# Nanobody replacements against a Halomicroarcula response regulator

The target is a response regulator from Halomicroarcula, possibly just one domain of the full protein. The binder is a nanobody (VHH).

Target sequence: MGCVEVGTGSSDAGESHRVLVVDDNQALAAVVAESLEQIDSELRTSCTTEPADALRRLREGCVDCLVTDYEMPDLDGLALVDRDGTDTPFVVFTQRRDDGIARAVADRGGAYLRKGASREQYRRLATLVRDQLGR

Starting nanobody: QVQLVESGGGLVQPGGSLRLSCAASGSDIFFFNMGWYRQAPGEQRESVASMAPGFKASYADSVKGRFTISRDNAKNTVALQMNSLKPEDTAVYYCHAADLGTDDGPEYWGQGTQVTVSS

A model of the two together, with the target as the first chain:
């Protein structure tokens, strides 16, 4: 099963970066995905509210960077990263301010950012995504 | 930092209509769950309608089919169309914005606009 069949990008540039946004809040997942594309034209985003769906897409090799919430039913964001097995670059984007979570994210090579309802916060998120993509 | 200003309240006869408007400033409503609440004298403030960006609105049972919330992200406004008004709808109506990203994030309220339904 090829990544083209699950992607929604239509760019001819051939250098789009595929970003998957995972958050159990459907409206927020959509806002995050749309905001990243508006900020950075080289990002092509999709979103899901289900960690199981995220794992399938990650294992299919269709995702260049993961943006995931931490607090989700059934499987938290670090557990998702741990089960992925593909070493996909990632950013944890969460309401939690917790040194333990930030340390755990850093130990896994990811980036951590706290959620906020502003364009500035989404610009910070896009910067972290690009940083992760360059690793 | 987010400021909400309601307008459009007033006195109306039973069966009539009013359209409330809420102008937001200081941030883009695209990032918020927007809603309307109301409070009648001696009662607790209750949710009337709410709408996250890109999603269907939710309504209190008492207003379903009569009230419609709408968003205009380009104008940074939210509106409440109130049809078939009843005396029971008499209340102060408040615009409300809640952060989509956090459970304990800031909430913002307008100062309210009076709606009175009376013959």
């Amino acid at each position: 099963m090829g990544c083209v069949e699950v992607g929604t990008g239509s760019s001819d540039a051939g250098e789009s970066h595929r970003v998957l946004v995972v958050d159990d809040n459907q409206a927020l997942a959509a806002v995050v995905a749309e905001s990243l594309e508006q900020i950075d034209s080289e990002l092509r985003t999709s979103c899901t509210t289900e960690p199981a769906d995220a794992l399938r897409r990650l294992r299919e090799g269709c995702v260049d960077c993961l943006v995931t919430d931490y607090e989700m039913p059934d499987l938290d964001g670090l557990a998702l990263v741990d089960r992925d097995g593909t070493d996909t670059p990632f950013v944890v984007f969460t309401q939690r301010r917790d040194d333990g979570i930030a340390r755990a994210v850093a130990d896994r090579g990811g980036a951590y950012l706290r959620k906020g309802a502003s364009r500035e916060q989404y610009r910070r998120l896009a910067t972290l995504v690009r940083d992760q993509l360059g690793r | 930092q987010v400021q909400l200003v309601e307008s459009g309240g007033g006195l109306v006869q039973p069966g009539g209509s009013l359209r409330l408007s809420c102008a937001a400033s200081g941030s883009d409503i695209f990032f918020f769950n927007m809603g309307w609440y109301r409070q009648a004298p001696g009662e607790q403030r209750e949710s009337v309608a709410s709408m996250a960006p890109g999603f269907k609105a939710s309504y209190a049972d008492s207003v379903k089919g009569r009230f419609t919330i709408s968003r205009d992200n380009a104008k940074n406004t939210v509106a409440l169309q109130m049809n078939s008004l009843k005396p029971e709808d008499t209340a102060v109506y408040y615009c409300h914005a809640a952060d989509l990203g956090t459970d304990d994030g800031p909430e913002y309220w307008g100062q309210g606009t009076q709606v009175t339904v009376s013959s």

The site spans a helical stretch of the target from Gln26 to Ser35, a loop bearing Gln95, and the Lys115 to Ser118 loop, which leads into a helix carrying Arg119 and Tyr122. Nanobody residues are numbered sequentially, without an antibody numbering scheme, and its three binding loops are CDR1, CDR2 and CDR3.

Every structure and outcome here is computed, and none is measured in an experiment. Each mutant is made from, and compared with, the baseline, meaning the best design so far.

## D103G

What happens when Asp103 in the nanobody's CDR3 becomes glycine?

Result: Predicted binding is reduced. Asp103 rests against the target's Gln95 and hydrogen-bonds to it through both side chain and backbone. The mutant cannot be placed reliably on the target, perhaps because glycine removes the side-chain contacts and loosens the loop.

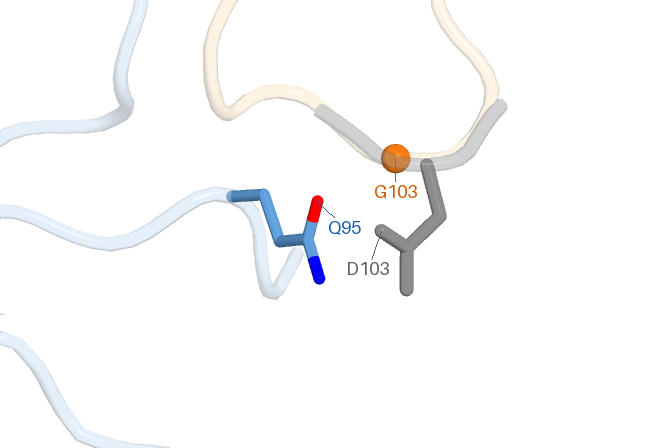
D103G beside Gln95, with the old side chain gray, the new one orange and target residues blue. Throughout, dashed lines are the polar contacts of just the one model drawn; the text counts only contacts that most of the models share.

## F31L

How does leucine fare in place of Phe31 in CDR1?

Result: The modelled interaction gets weaker. The phenylalanine ring lies against the target's Val31, Ala117, Ser118, Arg119 and Tyr122, bridging two parts of the site. Leucine, which yields no dependable pose, is also hydrophobic but probably too small to span them.

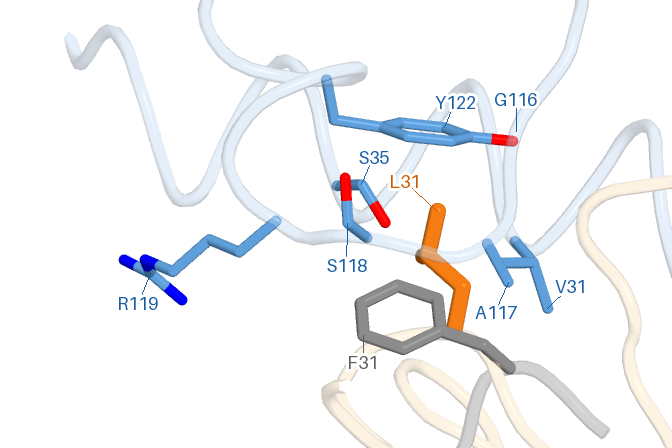
F31L with target residues including Val31, Ala117, Arg119 and Tyr122.

## F32Y

What does adding a hydroxyl to CDR1's Phe32 do?

Result: The replacement is predicted to be deleterious. Phe32 packs against the target's Ala117. With tyrosine the binding arrangement is uncertain, and that original contact offers no clear explanation.

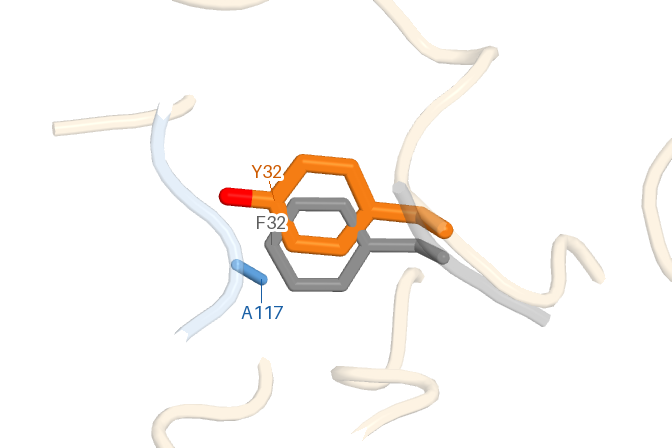
F32Y next to the target's Ala117.

## D28Y

What follows when tyrosine replaces Asp28 in CDR1?

Result: Predicted affinity falls. Asp28 forms a salt bridge with the target's Arg119. The mutant has no well-defined pose, plausibly because uncharged tyrosine cannot reproduce that pairing.

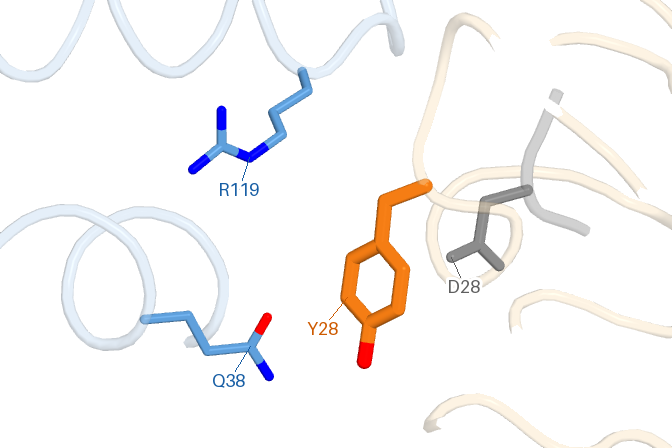
D28Y with the target's Gln38 and Arg119.

## G54L

How does the design respond to leucine at Gly54 in CDR2?

Result: Computed binding goes up sharply. Glycine makes no consistent target contact, whereas leucine packs against Ala30 and Glu34 on the target helix. Covering this unused surface apparently outweighs the loss of the backbone hydrogen bond from the nanobody's Asp103 to Gln95. G54L joins the baseline.

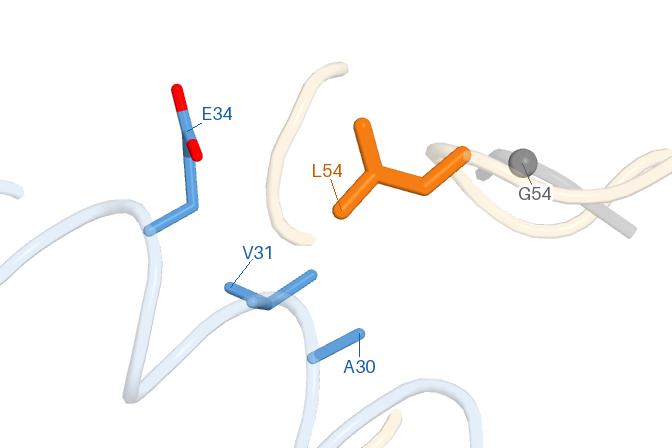
G54L alongside the target's Ala30, Val31 and Glu34.

## F55T+L100W

What comes of pairing threonine at CDR2's Phe55 with tryptophan at CDR3's Leu100?

Result: The modelled interaction gets much weaker. In the baseline, Phe55 covers the target's Gln26, Ala27 and Ala30, while Leu100 packs on Leu28 and Val31 and its backbone hydrogen-bonds to Asn25. No convincing complex emerges for the mutant. Threonine may cover too little or tryptophan may crowd the helix, but their effects cannot be separated.

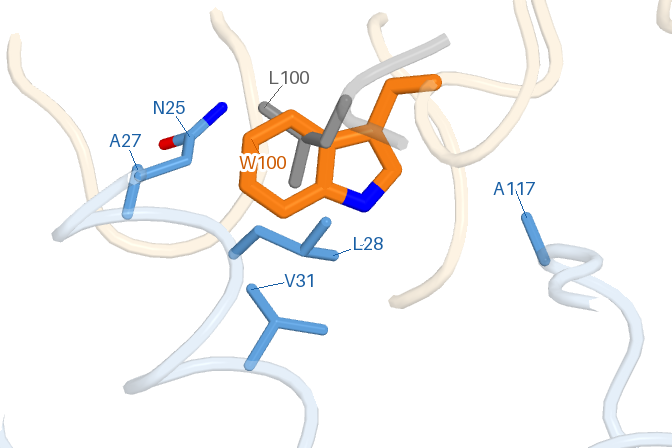
L100W with target residues including Asn25, Leu28 and Val31.

## L100S

What if Leu100 alone changes, this time to serine?

Result: Predicted affinity falls steeply, and the nanobody's placement becomes uncertain. Serine could in principle keep the backbone hydrogen bond to Asn25, so the likelier problem is that a small polar side chain cannot match leucine's packing on the target's Leu28 and Val31.

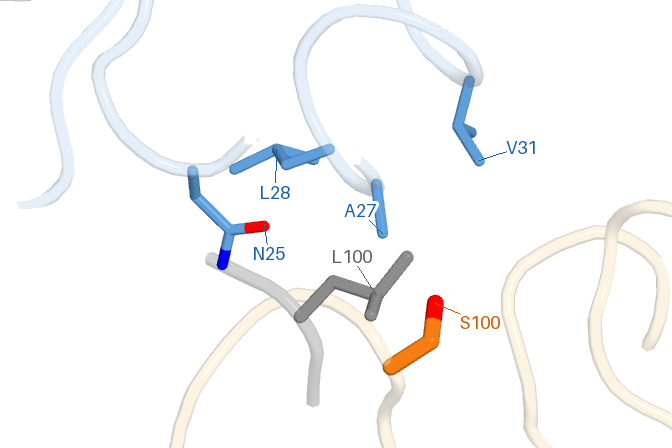
L100S beside the target's Asn25, Ala27, Leu28 and Val31.

## F55M+A98R

What is the effect of methionine at Phe55 together with arginine at Ala98 in CDR3?

Result: Predicted binding is improved. Methionine keeps the contacts with the target's Gln26 and Ala27 but gives up Ala30. Neither alanine nor arginine at 98 steadily touches the target.

Elsewhere in CDR3, Asp99 gains packing on Ala117, Leu100 loses its hydrogen bond to Asn25, and Thr102 leaves Gln95. The loop may be settling differently, though neither replacement can be credited alone. Both are carried forward.

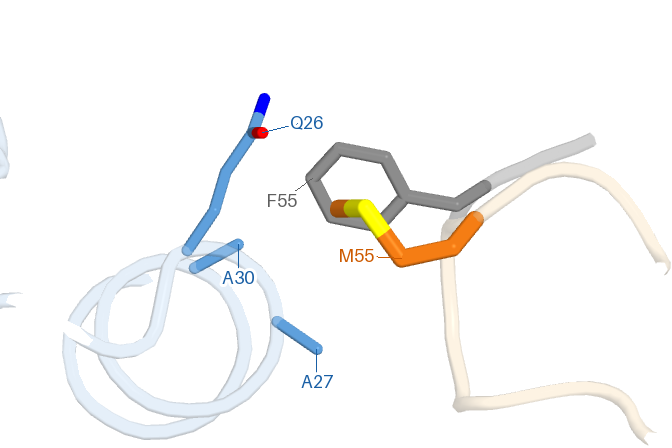
F55M with the target's Gln26, Ala27 and Ala30.

## M55G+D103P

How does the nanobody fare with glycine at Met55 and proline at Asp103?

Result: Computed binding goes down sharply, with no trustworthy pose. In this baseline Met55 packs on the target's Gln26 and Ala27, and the Asp103 backbone again hydrogen-bonds to Gln95. Glycine has no side chain to pack, while proline restricts the backbone and lacks an amide hydrogen. Either could be responsible.

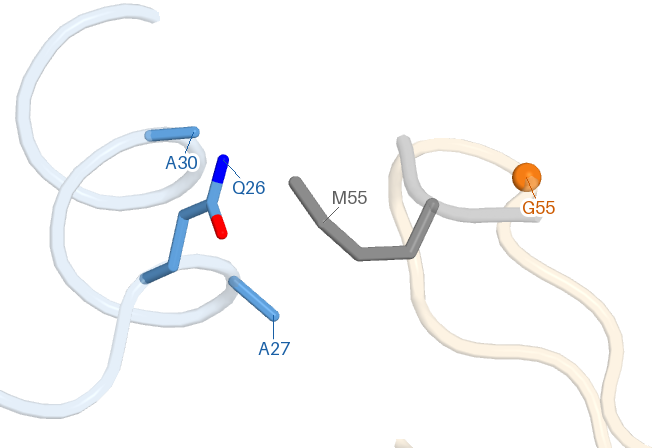
M55G near the target's Gln26, Ala27 and Ala30, with the mutant laid onto the earlier design's pose.

## F31I

What does isoleucine do in place of Phe31?

Result: Predicted binding is greatly reduced. Phe31 still reaches from the target's Val31 to Tyr122, and isoleucine, like leucine, leaves the complex poorly defined. Together these mutants suggest that the position needs a broad, flat ring as well as hydrophobicity.

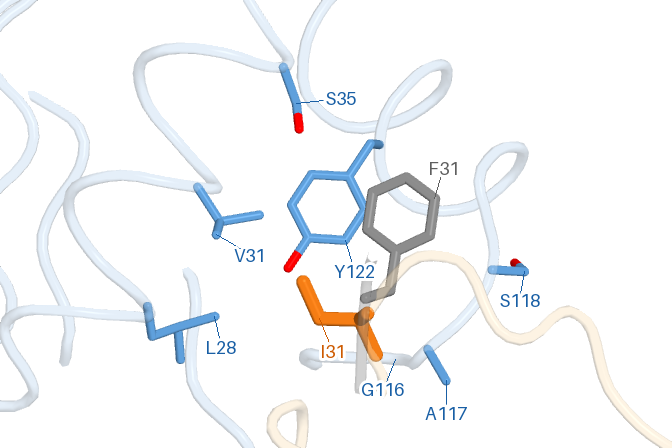
F31I among target residues including Val31, Ala117, Ser118 and Tyr122.

## S27G+F32L

What happens in CDR1 when Ser27 becomes glycine and Phe32 becomes leucine?

Result: The pair is predicted to be roughly neutral. Ser27 hydrogen-bonds to the backbone of the target's Ala117, and Phe32 packs on the same residue. Neither new residue keeps a steady target contact, so these interactions appear dispensable here. The baseline stays as it is.

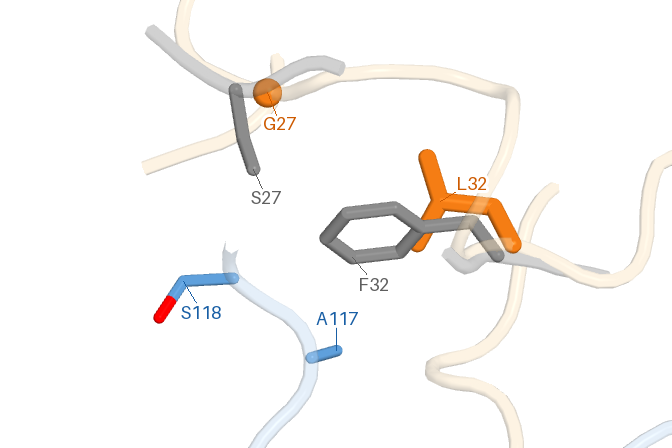
S27G and F32L near the target's Ala117 and Ser118.

## A52F+L100M

What follows from phenylalanine at CDR2's Ala52 combined with methionine at Leu100?

Result: Predicted affinity drops substantially. Ala52 only grazes the target's Ala27, whereas Phe52 packs against it. Met100 retains leucine's contacts with Leu28 and Val31 but loses the one it now has with Ala27, and the nanobody's Thr102 regains Gln95. These modest shifts do not explain so large a drop or show which replacement causes it.

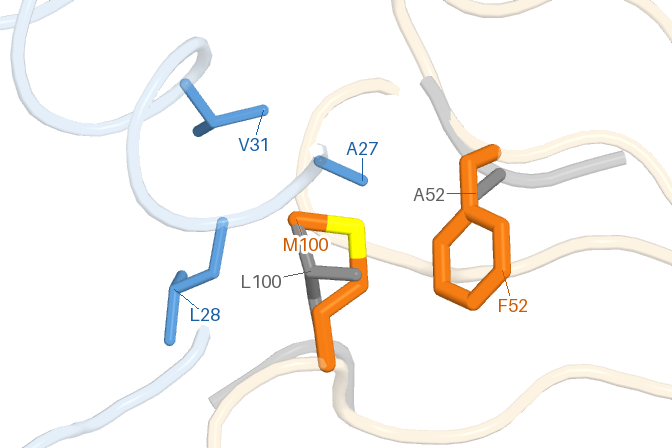
A52F and L100M with the target's Ala27, Leu28 and Val31.

## D99G

How does glycine fare in place of Asp99 in CDR3?

Result: The modelled interaction gets stronger. Asp99 packs against the target's Ala117, while glycine merely brushes it, so added contact is not the reason. Removing a charge beside a nonpolar residue may help, as may a more flexible backbone next to Leu100. D99G enters the baseline.

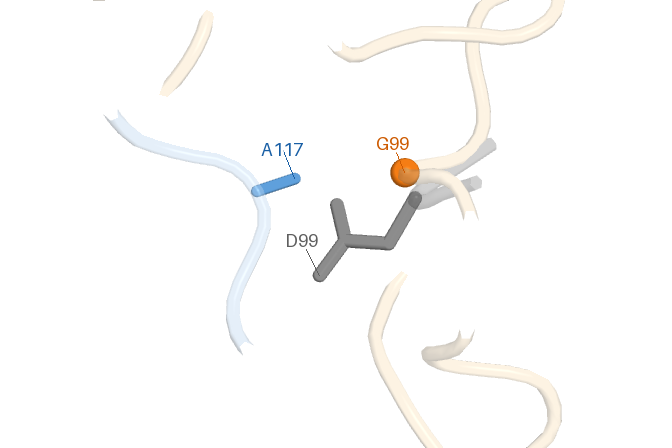
D99G beside the target's Ala117.

## T102W

What does tryptophan do at Thr102 in CDR3?

Result: Computed binding goes down. Threonine packs on the target's Gly116, and tryptophan extends this to Gln95 and Lys115. The extra contact does not account for the outcome, although the large ring may strain the loop or shield polar groups from water.

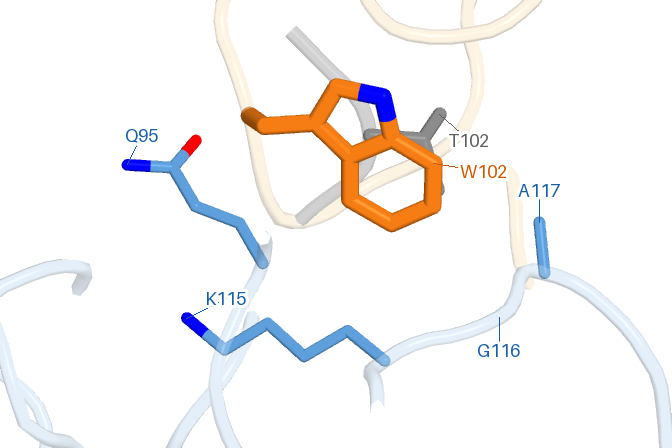
T102W with the target's Gln95, Lys115, Gly116 and Ala117.

## F32Y

How does tyrosine at Phe32 behave in the current baseline?

Result: Predicted binding is essentially unchanged. Both rings pack on the target's Ala117, and Phe32 is retained. The same replacement is predicted to be deleterious in the starting design, so its effect seems to depend on the rest of the interface.

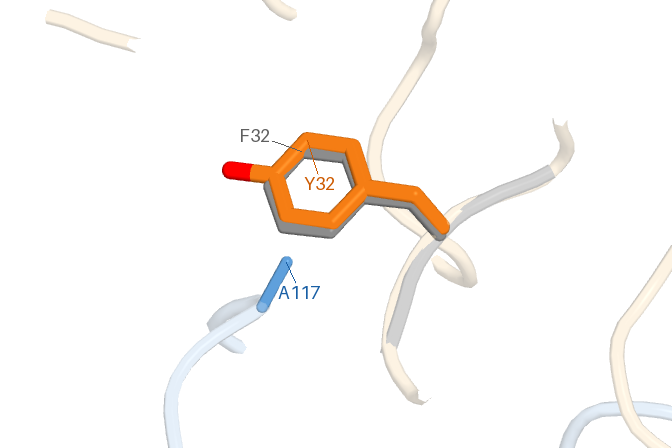
F32Y against the target's Ala117.

## L100Y

What happens when Leu100 becomes tyrosine?

Result: The replacement is predicted to be strongly deleterious. Leucine sits against the target's Ala27, Leu28 and Val31, while the tyrosine mutant has no credible pose. A long, rigid ring with a polar tip probably suits this nonpolar patch poorly.

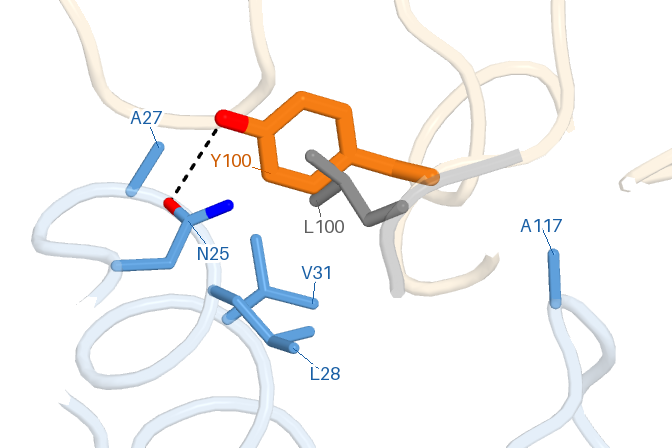
L100Y with target residues including Ala27, Leu28 and Val31.

## The final design

The best design carries G54L+F55M+A98R+D99G. Its predicted binding is greatly improved over the start, and its interface is modelled with confidence.

Final nanobody: QVQLVESGGGLVQPGGSLRLSCAASGSDIFFFNMGWYRQAPGEQRESVASMAPLMKASYADSVKGRFTISRDNAKNTVALQMNSLKPEDTAVYYCHARGLGTDDGPEYWGQGTQVTVSS

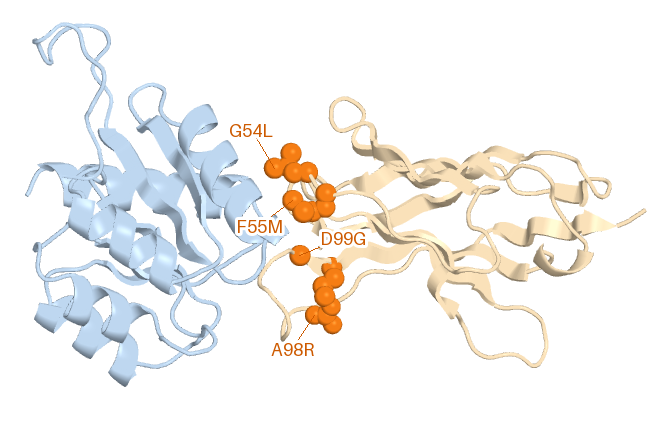
The whole final complex, with the target pale blue, the binder pale orange and side chains that differ from the start as orange spheres.

## What this target wants from a binder

The predictions favor hydrophobic side chains of the right shape around the target's Val31. On the nanobody, that means phenylalanine at 31, reaching across to Ala117 and Tyr122, leucine at 100 against Ala27 and Leu28, and leucine at 54 against Ala30 and Glu34. Phe30 and Pro53 also touch Val31 but are untested.

Around this core, the predictions favor Asp28 opposite the target's Arg119, Asp103 beside Gln95, and glycine over aspartate at 99. Met55, covering Gln26 and Ala27, is supported only in combination with Arg98. Positions 27 and 32 look more tolerant once the other replacements are in place.

The predictions argue against leucine or isoleucine at 31, serine or tyrosine at 100, tyrosine at 28, tryptophan at 102 and glycine at 103. The pairs F55T+L100W, M55G+D103P and A52F+L100M are also disfavored. Extra bulk is predicted to pay off on the open helix surface by position 54, but more contact alone is no guarantee of higher computed affinity.